A HigA family addiction module antitoxin from unclassified Caballeronia poses a problem of mixed chemistry. The site combines a loop near the N-terminus, a helix lined with both positive and negative charges, and a patch of small hydrophobic side chains. An antibody Fv has to suit them all at once.

Target sequence: MQTHPARTPGTALKDLLEKNQLKQSEAAKKLEISEALLSLMIKDKARITTDMAVKIERVIGGSADQLVYPQLVADLAKAREAA

Starting design: VH: DVQLQESGPSLVKPSQTLSLTCSVTGDVASYSAWSWIRKFPGNRLEYMGYVYYAGVTFYNPSLKSRISITRDTSKNQYYLDLNSVTTEDTATYYCANDNFEYWGQGTLVTVSA VL: DIVLTQSPATLSVTPGNSVSLSCRASQSINDDLHWYQQKSHESPRLLIKYANILQSGIPSRFSGSGSGTDFTLSINSVETEDFGMYFCQQTITLPLTFGGGTKLEIK

Computed backbone of the complex, before any changes:
Amino acid sequence: MQTHPARTPGTALKDLLEKNQLKQSEAAKKLEISEALLSLMIKDKARITTDMAVKIERVIGGSADQLVYPQLVADLAKAREAA
Amino acid sequence: DVQLQESGPSLVKPSQTLSLTCSVTGDVASYSAWSWIRKFPGNRLEYMGYVYYAGVTFYNPSLKSRISITRDTSKNQYYLDLNSVTTEDTATYYCANDNFEYWGQGTLVTVSA
Amino acid sequence: DIVLTQSPATLSVTPGNSVSLSCRASQSINDDLHWYQQKSHESPRLLIKYANILQSGIPSRFSGSGSGTDFTLSINSVETEDFGMYFCQQTITLPLTFGGGTKLEIK
């Protein structure tokens, strides 16, 4: 597991869908979310919650850690800037 | 889809700082990290580092802290600074998005007295 | 750093024949191995992600296989536009690294 990601969470999710040959519409249906929300997550404009990351891992595959750890790194950087 | 373009001087003298700009247009908001890669004479590729949307960076240790990657998100511009260059830094410099699906055209920088 | 060793360094082929290009990693990189084509005076073009996922717009004569340390890019029935450099890249561990390349040239 990388300590600093080369990929964003959105890119990792996009790659995971490609590995599973899933269109966004199919993935959204499997995850029981809107296509709009899925698109926002892929674009790094909506957070992937830990619950959602585990759901993605369970339903589609991949690693929830690869989605969550880059978000944590970014969150800490933003928090440090605000201080 | 995004388009990337590198710009900056094509000739830099030894000991100076090499400074390049990656200008990004198109669906920029779909991508959160931007990388710099260089290709030496002889076709060897070296990953230099990235900047993440929150300002987090990674720099290849091979560059011995000579490298700085910064951003101006209001302009969608990403900057590479490489200090104390030598002739061994002569290369074609590329910027790319986080999954390397999109690359700039590359810009050749020659380091020469 | 993870070293990617590509072989052969140069591969001469007559159009219409098939070829295989090798990339070997100094340690396991699972399937985090990607293949690029680069022609003279062009930027790299992503062909295959994660060892075997063919990218949109890439002809189906290209395919990839392997996992762990041994990876192969295959080109079935090489066409004249396929000549150029081919690079592999790993993205499992920072710094990201590239192989030394294989030059595919006309025999």
């Amino acid at each position: 597991m990388q300590t600093h990601p080369a990929r964003t969470p959105g890119t990792a999710l996009k790659d995971l869908l490609e590995k599973n040959q899933l269109k966004q519409s199919e993935a959204a249906k499997k995850l029981e979310i809107s296509e709009a929300l899925l698109s926002l997550m892929i674009k790094d404009k909506a957070r992937i919650t830990t619950d959602m990351a585990v759901k993605i891992e369970r339903v589609i595959g991949g690693s929830a850690d690869q989605l969550v750890y880059p978000q944590l790194v970014a969150d800490l950087a933003k928090a440090r800037e605000a201080a | 889809d995004v388009q990337l373009q590198e710009s900056g001087p094509s000739l830099v003298k030894p000991s100076q700082t090499l400074s390049l700009t990656c200008s990004v247009t198109g669906d920029v908001a779909s991508y959160s990290a931007w990388s710099w890669i260089r290709k030496f004479p002889g076709n060897r590729l070296e990953y230099m580092g990235y900047v993440y949307y929150a300002g987090v960076t990674f720099y290849n240790p091979s560059l011995k802290s000579r490298i700085s990657i910064t951003r101006d998100t209001s302009k969608n511009q990403y900057y590479l600074d490489l200090n104390s260059v030598t002739t061994e830094d002569t290369a074609t410099y590329y910027c790319a998005n986080d999954n390397f699906e999109y690359w700039g055209q590359g810009t050749l920088v020659t380091v020469s007295a | 750093d993870i070293v990617l060793t590509q072989s052969p360094a140069t591969l001469s082929v007559t159009p219409g024949n098939s070829v295989s290009l090798s990339c070997r990693a100094s340690q396991s990189i699972n399937d985090d191995l990607h293949w690029y084509q680069q022609k003279s005076h062009e930027s790299p073009r992503l062909l295959i992600k994660y060892a075997n996922i063919l990218q949109s717009g890439i002809p189906s004569r290209f395919s990839g296989s392997g996992s762990g340390t041994d990876f192969t890019l295959s080109i079935n029935s090489v066409e004249t536009e396929d000549f150029g450099m081919y690079f592999c890249q790993q993205t499992i561990t920072l710094p990201l690294t590239f192989g030394g390349g294989t030059k595919l040239e006309i025999k």

Numbering runs sequentially along each chain, without a standard antibody scheme. All structures and binding effects here are computed predictions; none is measured.

At the start, heavy-chain CDR-H2 reaches from target Pro5 and Ala6 to the hydrophobic patch at Val73 and Ala74. Heavy-chain Glu101 and light-chain Asp31 and Lys49 form salt bridges with the charged helix. Each mutant is compared with the baseline, the best design so far.

## Mutant 1: CDR-H2

Q: What happens when heavy-chain Tyr50 goes to Phe?

A: The replacement is computed to be strongly unfavorable. Tyr50 rests against target Pro5 and Ala6 and hydrogen-bonds to the Pro5 backbone. Phe lacks the hydroxyl, and the model cannot place the mutant reliably. That bond may matter in this particular setting.

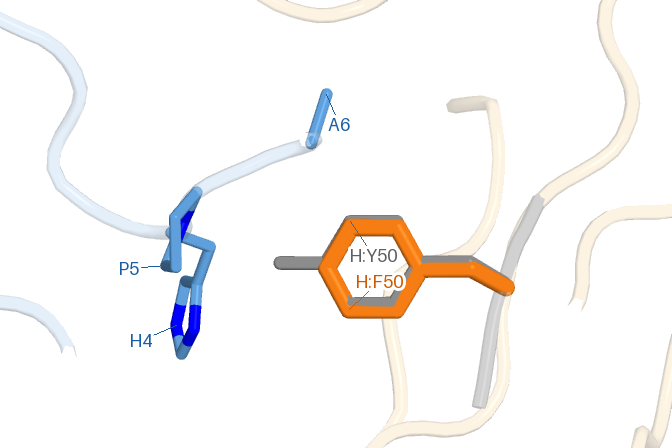
Heavy-chain Tyr50 to Phe, overlaid on the earlier pose near target His4, Pro5 and Ala6, with the old side chain gray, the new orange and the target blue. Here and below, any dashes link polar atoms that lie close in one sampled model; the discussion ignores those that don't recur across predictions.

## Mutant 2: CDR-H1

Q: How does heavy-chain Ser32 to Phe fare?

A: It is predicted to impair binding severely. Ser32 touches target Thr8 and hydrogen-bonds to Asp44. The mutant has no dependable pose, perhaps because a rigid, nonpolar ring is a poor neighbor for a carboxylate.

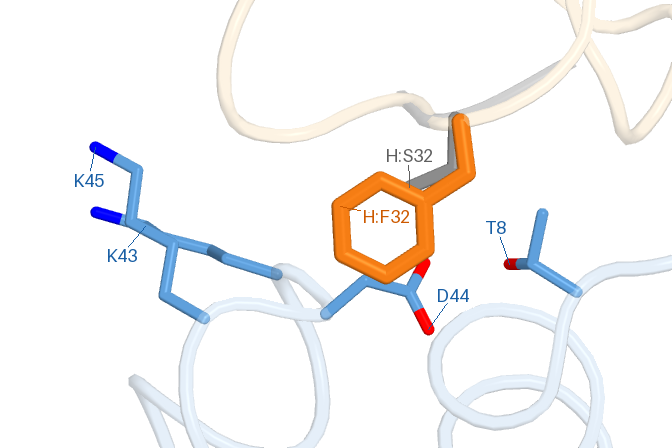
Heavy-chain Ser32 to Phe, overlaid on the earlier pose near target Thr8 and Asp44.

## Mutant 3: CDR-H2

Q: What does heavy-chain Tyr53 to Trp do?

A: It is predicted to improve binding, and Trp53 enters the baseline. Tyr lies against target Ala74 and Lys78, while Trp covers Pro70 and Ala74. The broader ring plausibly suits this nonpolar surface, even though neighboring heavy-chain Tyr52 loses touch with target Thr8 and Ala74.

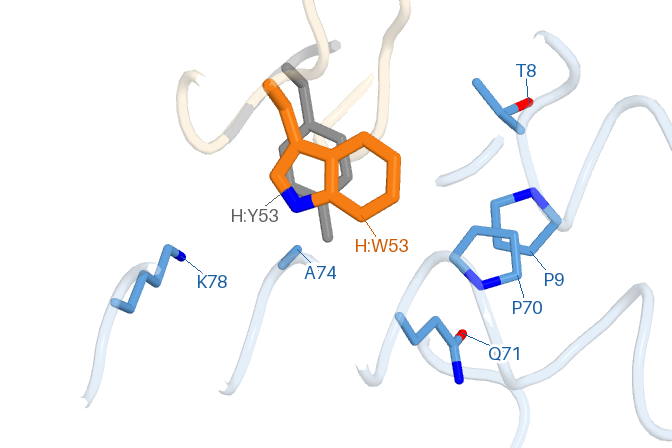
Heavy-chain Tyr53 to Trp beside target Pro70, Ala74 and Lys78.

## Mutant 4: CDR-H2

Q: And heavy-chain Tyr50 to Arg?

A: This mutant is less likely to bind, by the model. In this baseline Tyr50 simply leans on target Ala6; Arg hydrogen-bonds to that residue's backbone, and the pose shifts. Light-chain Asp32 gains a salt bridge with target Arg7, but heavy-chain Asp27, Ala29 and Ser30 let go of target Lys45 and Asp44. The losses may outweigh the gains.

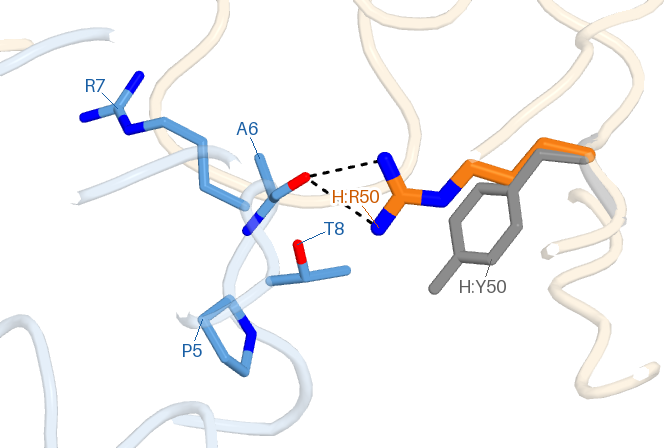
Heavy-chain Tyr50 to Arg near target Ala6 and Arg7, with the old binder overlaid on the new pose.

## Mutant 5: CDR-H2

Q: What follows from heavy-chain Tyr52 to Thr?

A: The change is predicted to be very damaging. Tyr52 now hydrogen-bonds to the backbone of target Pro5 while touching Pro70. Thr is probably too short to span the two, and no trustworthy pose emerges.

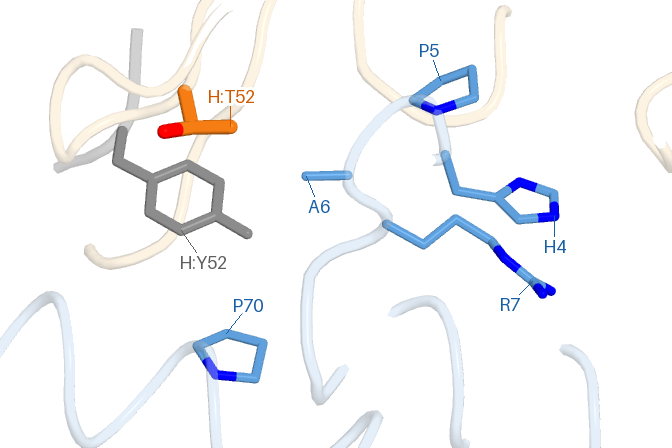
Heavy-chain Tyr52 to Thr near target Pro5 and Pro70.

## Mutant 6: CDR-H2 and CDR-L2

Q: How do heavy-chain Tyr50 to Leu and light-chain Ile53 to Val fare together?

A: The pair is computed to be highly unfavorable. Tyr50 contacts target Ala6, and Ile53 lies along target Glu18 and Lys19. Both side chains shrink and the pose becomes uncertain, but neither can be blamed individually.

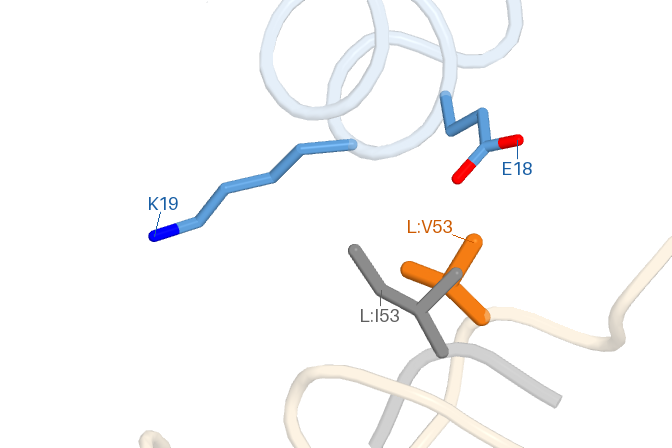
Light-chain Ile53 to Val beside target Glu18 and Lys19.

## Mutant 7: CDR-L3

Q: What is the effect of light-chain Thr91 to Ser?

A: It is predicted to be advantageous, so Ser91 is carried forward. Thr has no consistent contact with the target, and Ser, a methyl group smaller, only grazes target His4. These contacts do not explain the gain.

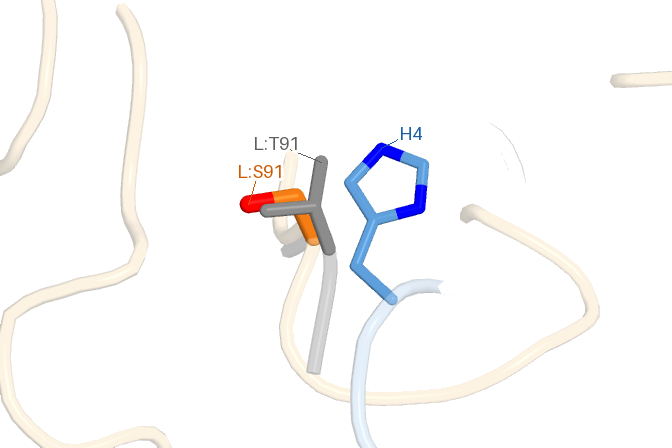
Light-chain Thr91 to Ser near target His4.

## Mutant 8: CDR-H2

Q: How does heavy-chain Tyr50 to Arg behave on this baseline?

A: It is predicted to impair binding sharply. Tyr50 still sits against target Ala6, and this time Arg yields no reliable pose. A positive charge may be unwelcome so near target Arg7.

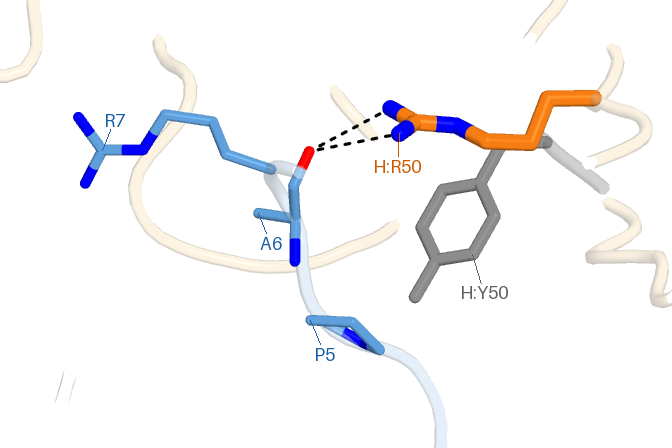
Heavy-chain Tyr50 to Arg near target Pro5, Ala6 and Arg7.

## Mutant 9: CDR-H2 and CDR-H3

Q: What about heavy-chain Tyr52 to Ala with heavy-chain Asn99 to Gly?

A: By the model, this mutant is far less likely to bind. Tyr52 bonds to the target's Pro5 backbone and touches Ala6, Pro70 and Val73; Asn99 meets target Thr11. The mutant cannot be placed with confidence. Given the Thr52 result, losing the ring is a reasonable suspect, though the replacements are not separated.

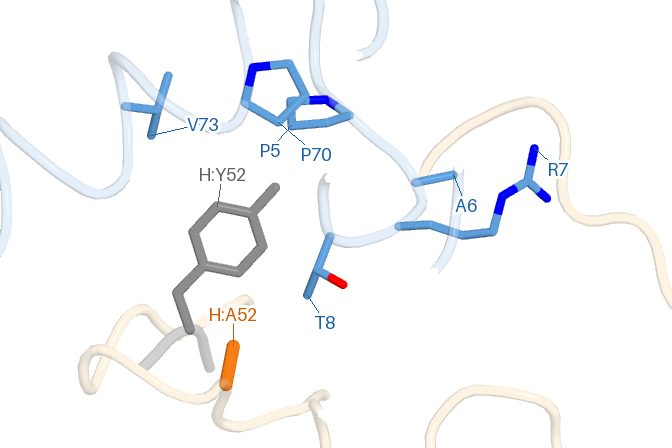
Heavy-chain Tyr52 to Ala near target Pro5, Ala6, Pro70 and Val73.

## Mutant 10: CDR-H2 and CDR-L1

Q: What comes of heavy-chain Tyr52 to Trp with light-chain Asp32 to Glu?

A: The combination is computed to be strongly favorable, and both replacements join the baseline. Trp52 gives up Tyr's hydrogen bond but spreads across target Pro5, Arg7, Thr8, Pro9, Pro70 and Ala74. Whereas Asp32 only brushes target Lys19, the longer Glu forms a salt bridge with Arg7.

The pose shifts too. Heavy-chain Ser32 and Tyr50 regain their hydrogen bonds to target Asp44 and Pro5, while heavy-chain Asp27, Ala29 and Ser30 lose their hold on target Lys45 and Asp44. Broader packing and charge pairing could both contribute.

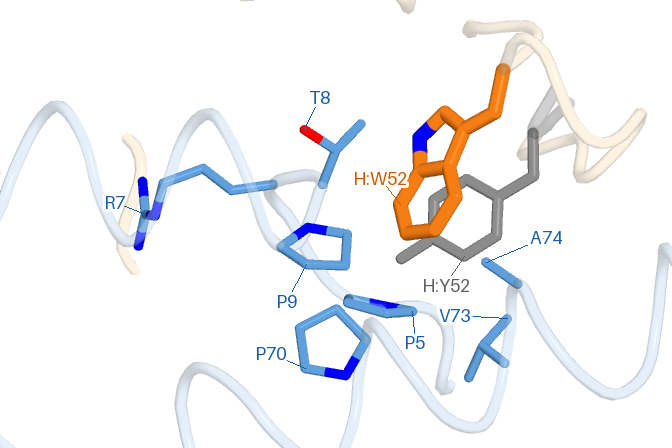
Heavy-chain Tyr52 to Trp among target Pro5, Arg7, Thr8, Pro9, Pro70 and Ala74.

## Mutant 11: CDR-L1

Q: What happens on taking light-chain Glu32 back to Asp?

A: The reversal is predicted to be very damaging. Asp keeps the charge but, a methylene shorter, no longer reaches target Arg7. Heavy-chain Ala54 also leaves target Lys78. Glu is clearly preferred over Asp alongside Trp52, though the missing salt bridge need not be the whole reason.

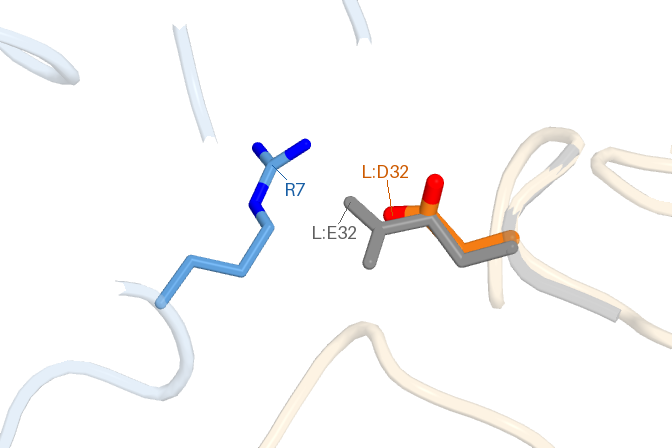
Light-chain Glu32 to Asp near target Arg7.

## Mutant 12: CDR-H2

Q: How does heavy-chain Tyr50 to Ile fare?

A: It is predicted to be tolerated, with no gain, so Tyr stays. The hydrogen bond to the target's Pro5 backbone disappears, and Ile makes no lasting contact. That bond is therefore dispensable here, possibly because Trp52 and Glu32 now hold the same target loop.

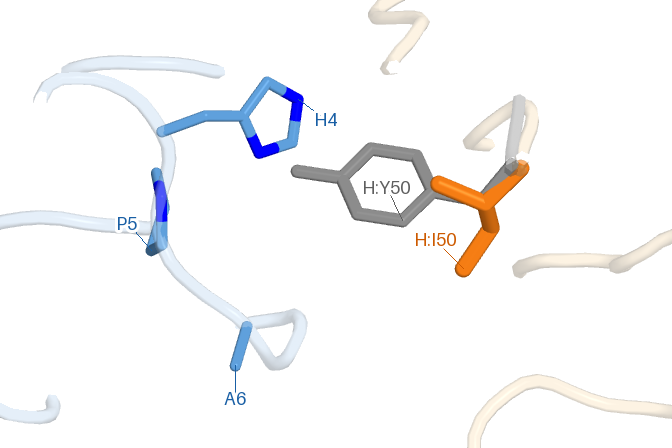
Heavy-chain Tyr50 to Ile near target His4, Pro5 and Ala6.

## Mutant 13: CDR-H1 and CDR-H3

Q: What do heavy-chain Ser32 to Arg and heavy-chain Asn99 to Gly do together?

A: Predicted binding is about unchanged, and neither is kept. Like Ser, Arg hydrogen-bonds to target Asp44, here through its backbone, and it also touches Lys45. Gly99 swaps a faint contact with target Lys14 for one with Thr11. Elsewhere, new hydrogen bonds reach target Lys45 and Thr8, while heavy-chain Trp53 leaves Pro9. Position 32 can apparently hold a large side chain, at least a flexible, polar one in this pairing.

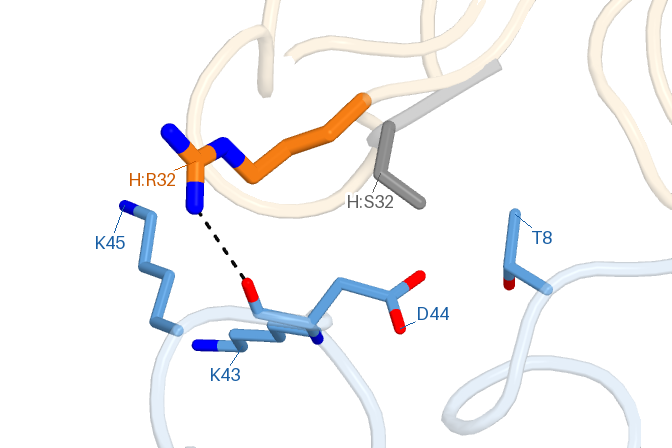
Heavy-chain Ser32 to Arg beside target Asp44 and Lys45.

## Mutant 14: CDR-L2

Q: And light-chain Ile53 to Leu?

A: The swap is computed to be neutral, and the baseline stands. Both isomers lie against target Glu18 and Lys19, presumably covering the hydrocarbon parts of those side chains equally well.

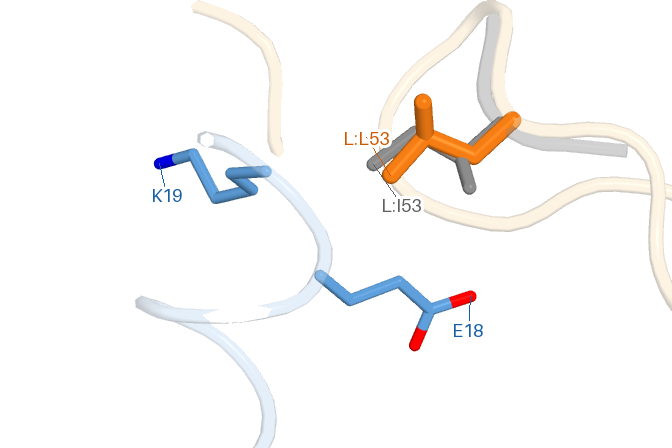
Light-chain Ile53 to Leu beside target Glu18 and Lys19.

## Mutant 15: CDR-H1

Q: What does heavy-chain Ser30 to Asp bring?

A: It is predicted to impair binding greatly. Ser30 touches target Lys43; Asp instead makes a backbone-to-backbone hydrogen bond with target Asp44. Heavy-chain Ser32 loses Asp44 and Trp53 loses Thr8, despite added packing by heavy-chain Tyr31, Tyr50 and Trp52. Bringing like charges together may unsettle this edge of the interface.

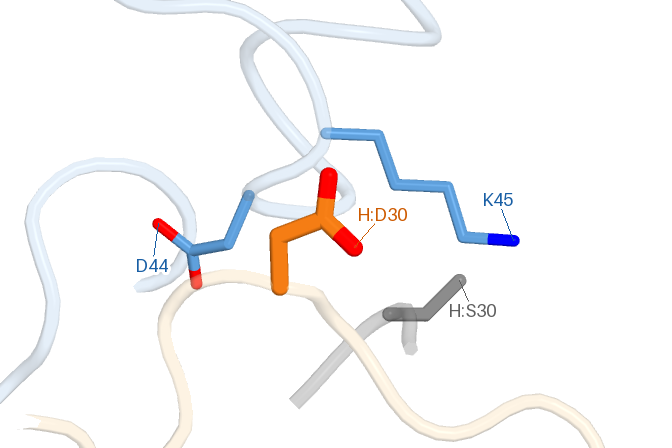
Heavy-chain Ser30 to Asp near target Asp44 and Lys45, with the old binder overlaid on the new pose.

## Mutant 16: CDR-L3

Q: How does light-chain Ser91 to Tyr turn out?

A: The mutant is about as likely to bind, by the model, so Ser remains. Ser91 now hydrogen-bonds to target Arg7 through both side chain and backbone. Tyr keeps the backbone bond and lays its ring against Ala6 and Arg7, which may offset the lost side-chain bond.

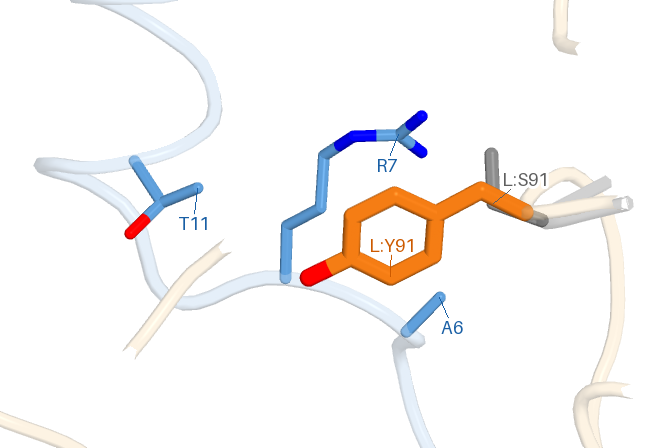
Light-chain Ser91 to Tyr beside target Ala6 and Arg7.

## Mutant 17: CDR-H3

Q: What is the result of heavy-chain Asn99 to Phe?

A: It is computed to be unfavorable. Asn only skims target Lys14, whereas Phe presses against Arg7, Thr11 and Asp15. Meanwhile heavy-chain Trp52 loses target Pro9, and light-chain Ser91 loses its backbone bond to Arg7. The ring seems to crowd a polar area at its neighbors' expense.

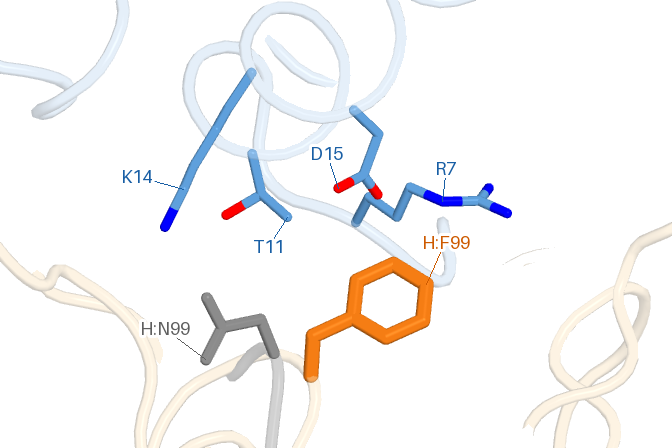
Heavy-chain Asn99 to Phe among target Arg7, Thr11, Lys14 and Asp15.

## Mutant 18: CDR-L1 and CDR-L3

Q: What happens with light-chain Glu32 to Ser and light-chain Leu94 to Val?

A: The pair is predicted to be tolerated but no better, and is not adopted. Val keeps Leu's contacts with target His4 and Ala6. Ser loses the salt bridge to target Arg7, and light-chain Tyr50 and Ser91 each lose hydrogen bonding there. Heavy-chain Arg71 parts from target Glu81, while heavy-chain Asp98 gains a bond to the Thr8 backbone. The contacts do not explain why this is tolerated when Asp32 is not.

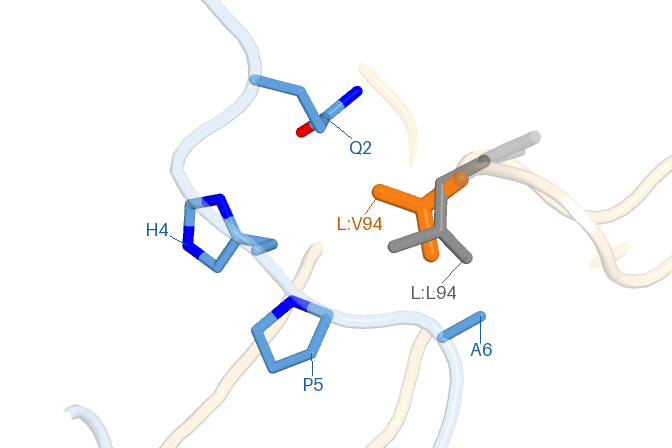
Light-chain Leu94 to Val beside target His4 and Ala6.

## What the target wants

The best design is mutant 10, with heavy-chain Trp52 and Trp53 and light-chain Glu32 and Ser91. It is predicted to bind far better than the start, with a confidently modelled interface.

Final design: VH: DVQLQESGPSLVKPSQTLSLTCSVTGDVASYSAWSWIRKFPGNRLEYMGYVWWAGVTFYNPSLKSRISITRDTSKNQYYLDLNSVTTEDTATYYCANDNFEYWGQGTLVTVSA VL: DIVLTQSPATLSVTPGNSVSLSCRASQSINDELHWYQQKSHESPRLLIKYANILQSGIPSRFSGSGSGTDFTLSINSVETEDFGMYFCQQSITLPLTFGGGTKLEIK

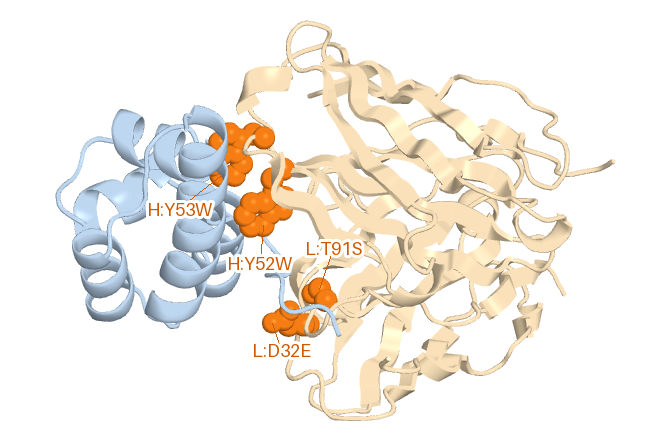
The final complex, with the target pale blue, the binder pale orange and side chains that differ from the start as orange spheres.

The predictions favor large aromatics at heavy-chain 52 and 53, covering the surface around target Thr8, Pro9, Pro70 and Ala74. They favor Glu over Asp at light-chain 32, opposite target Arg7, although Ser is tolerated alongside Val94. Light-chain 91 takes Ser or Tyr, and light-chain 53 takes Ile or Leu. Heavy-chain 32 suits a hydrogen-bonding partner for target Asp44.

The final design also retains salt bridges from heavy-chain Glu101 to target Lys14, light-chain Asp31 to Lys19, and light-chain Lys49 to Asp15 and Glu18, though no mutant tests them.

The predictions disfavor small residues at heavy-chain 52, Asp at heavy-chain 30, and Phe at heavy-chain 32 or 99. At heavy-chain 50, Tyr is the safest choice: Phe and Arg are computed to be unfavorable on earlier baselines, and Ile is merely tolerated on the final one.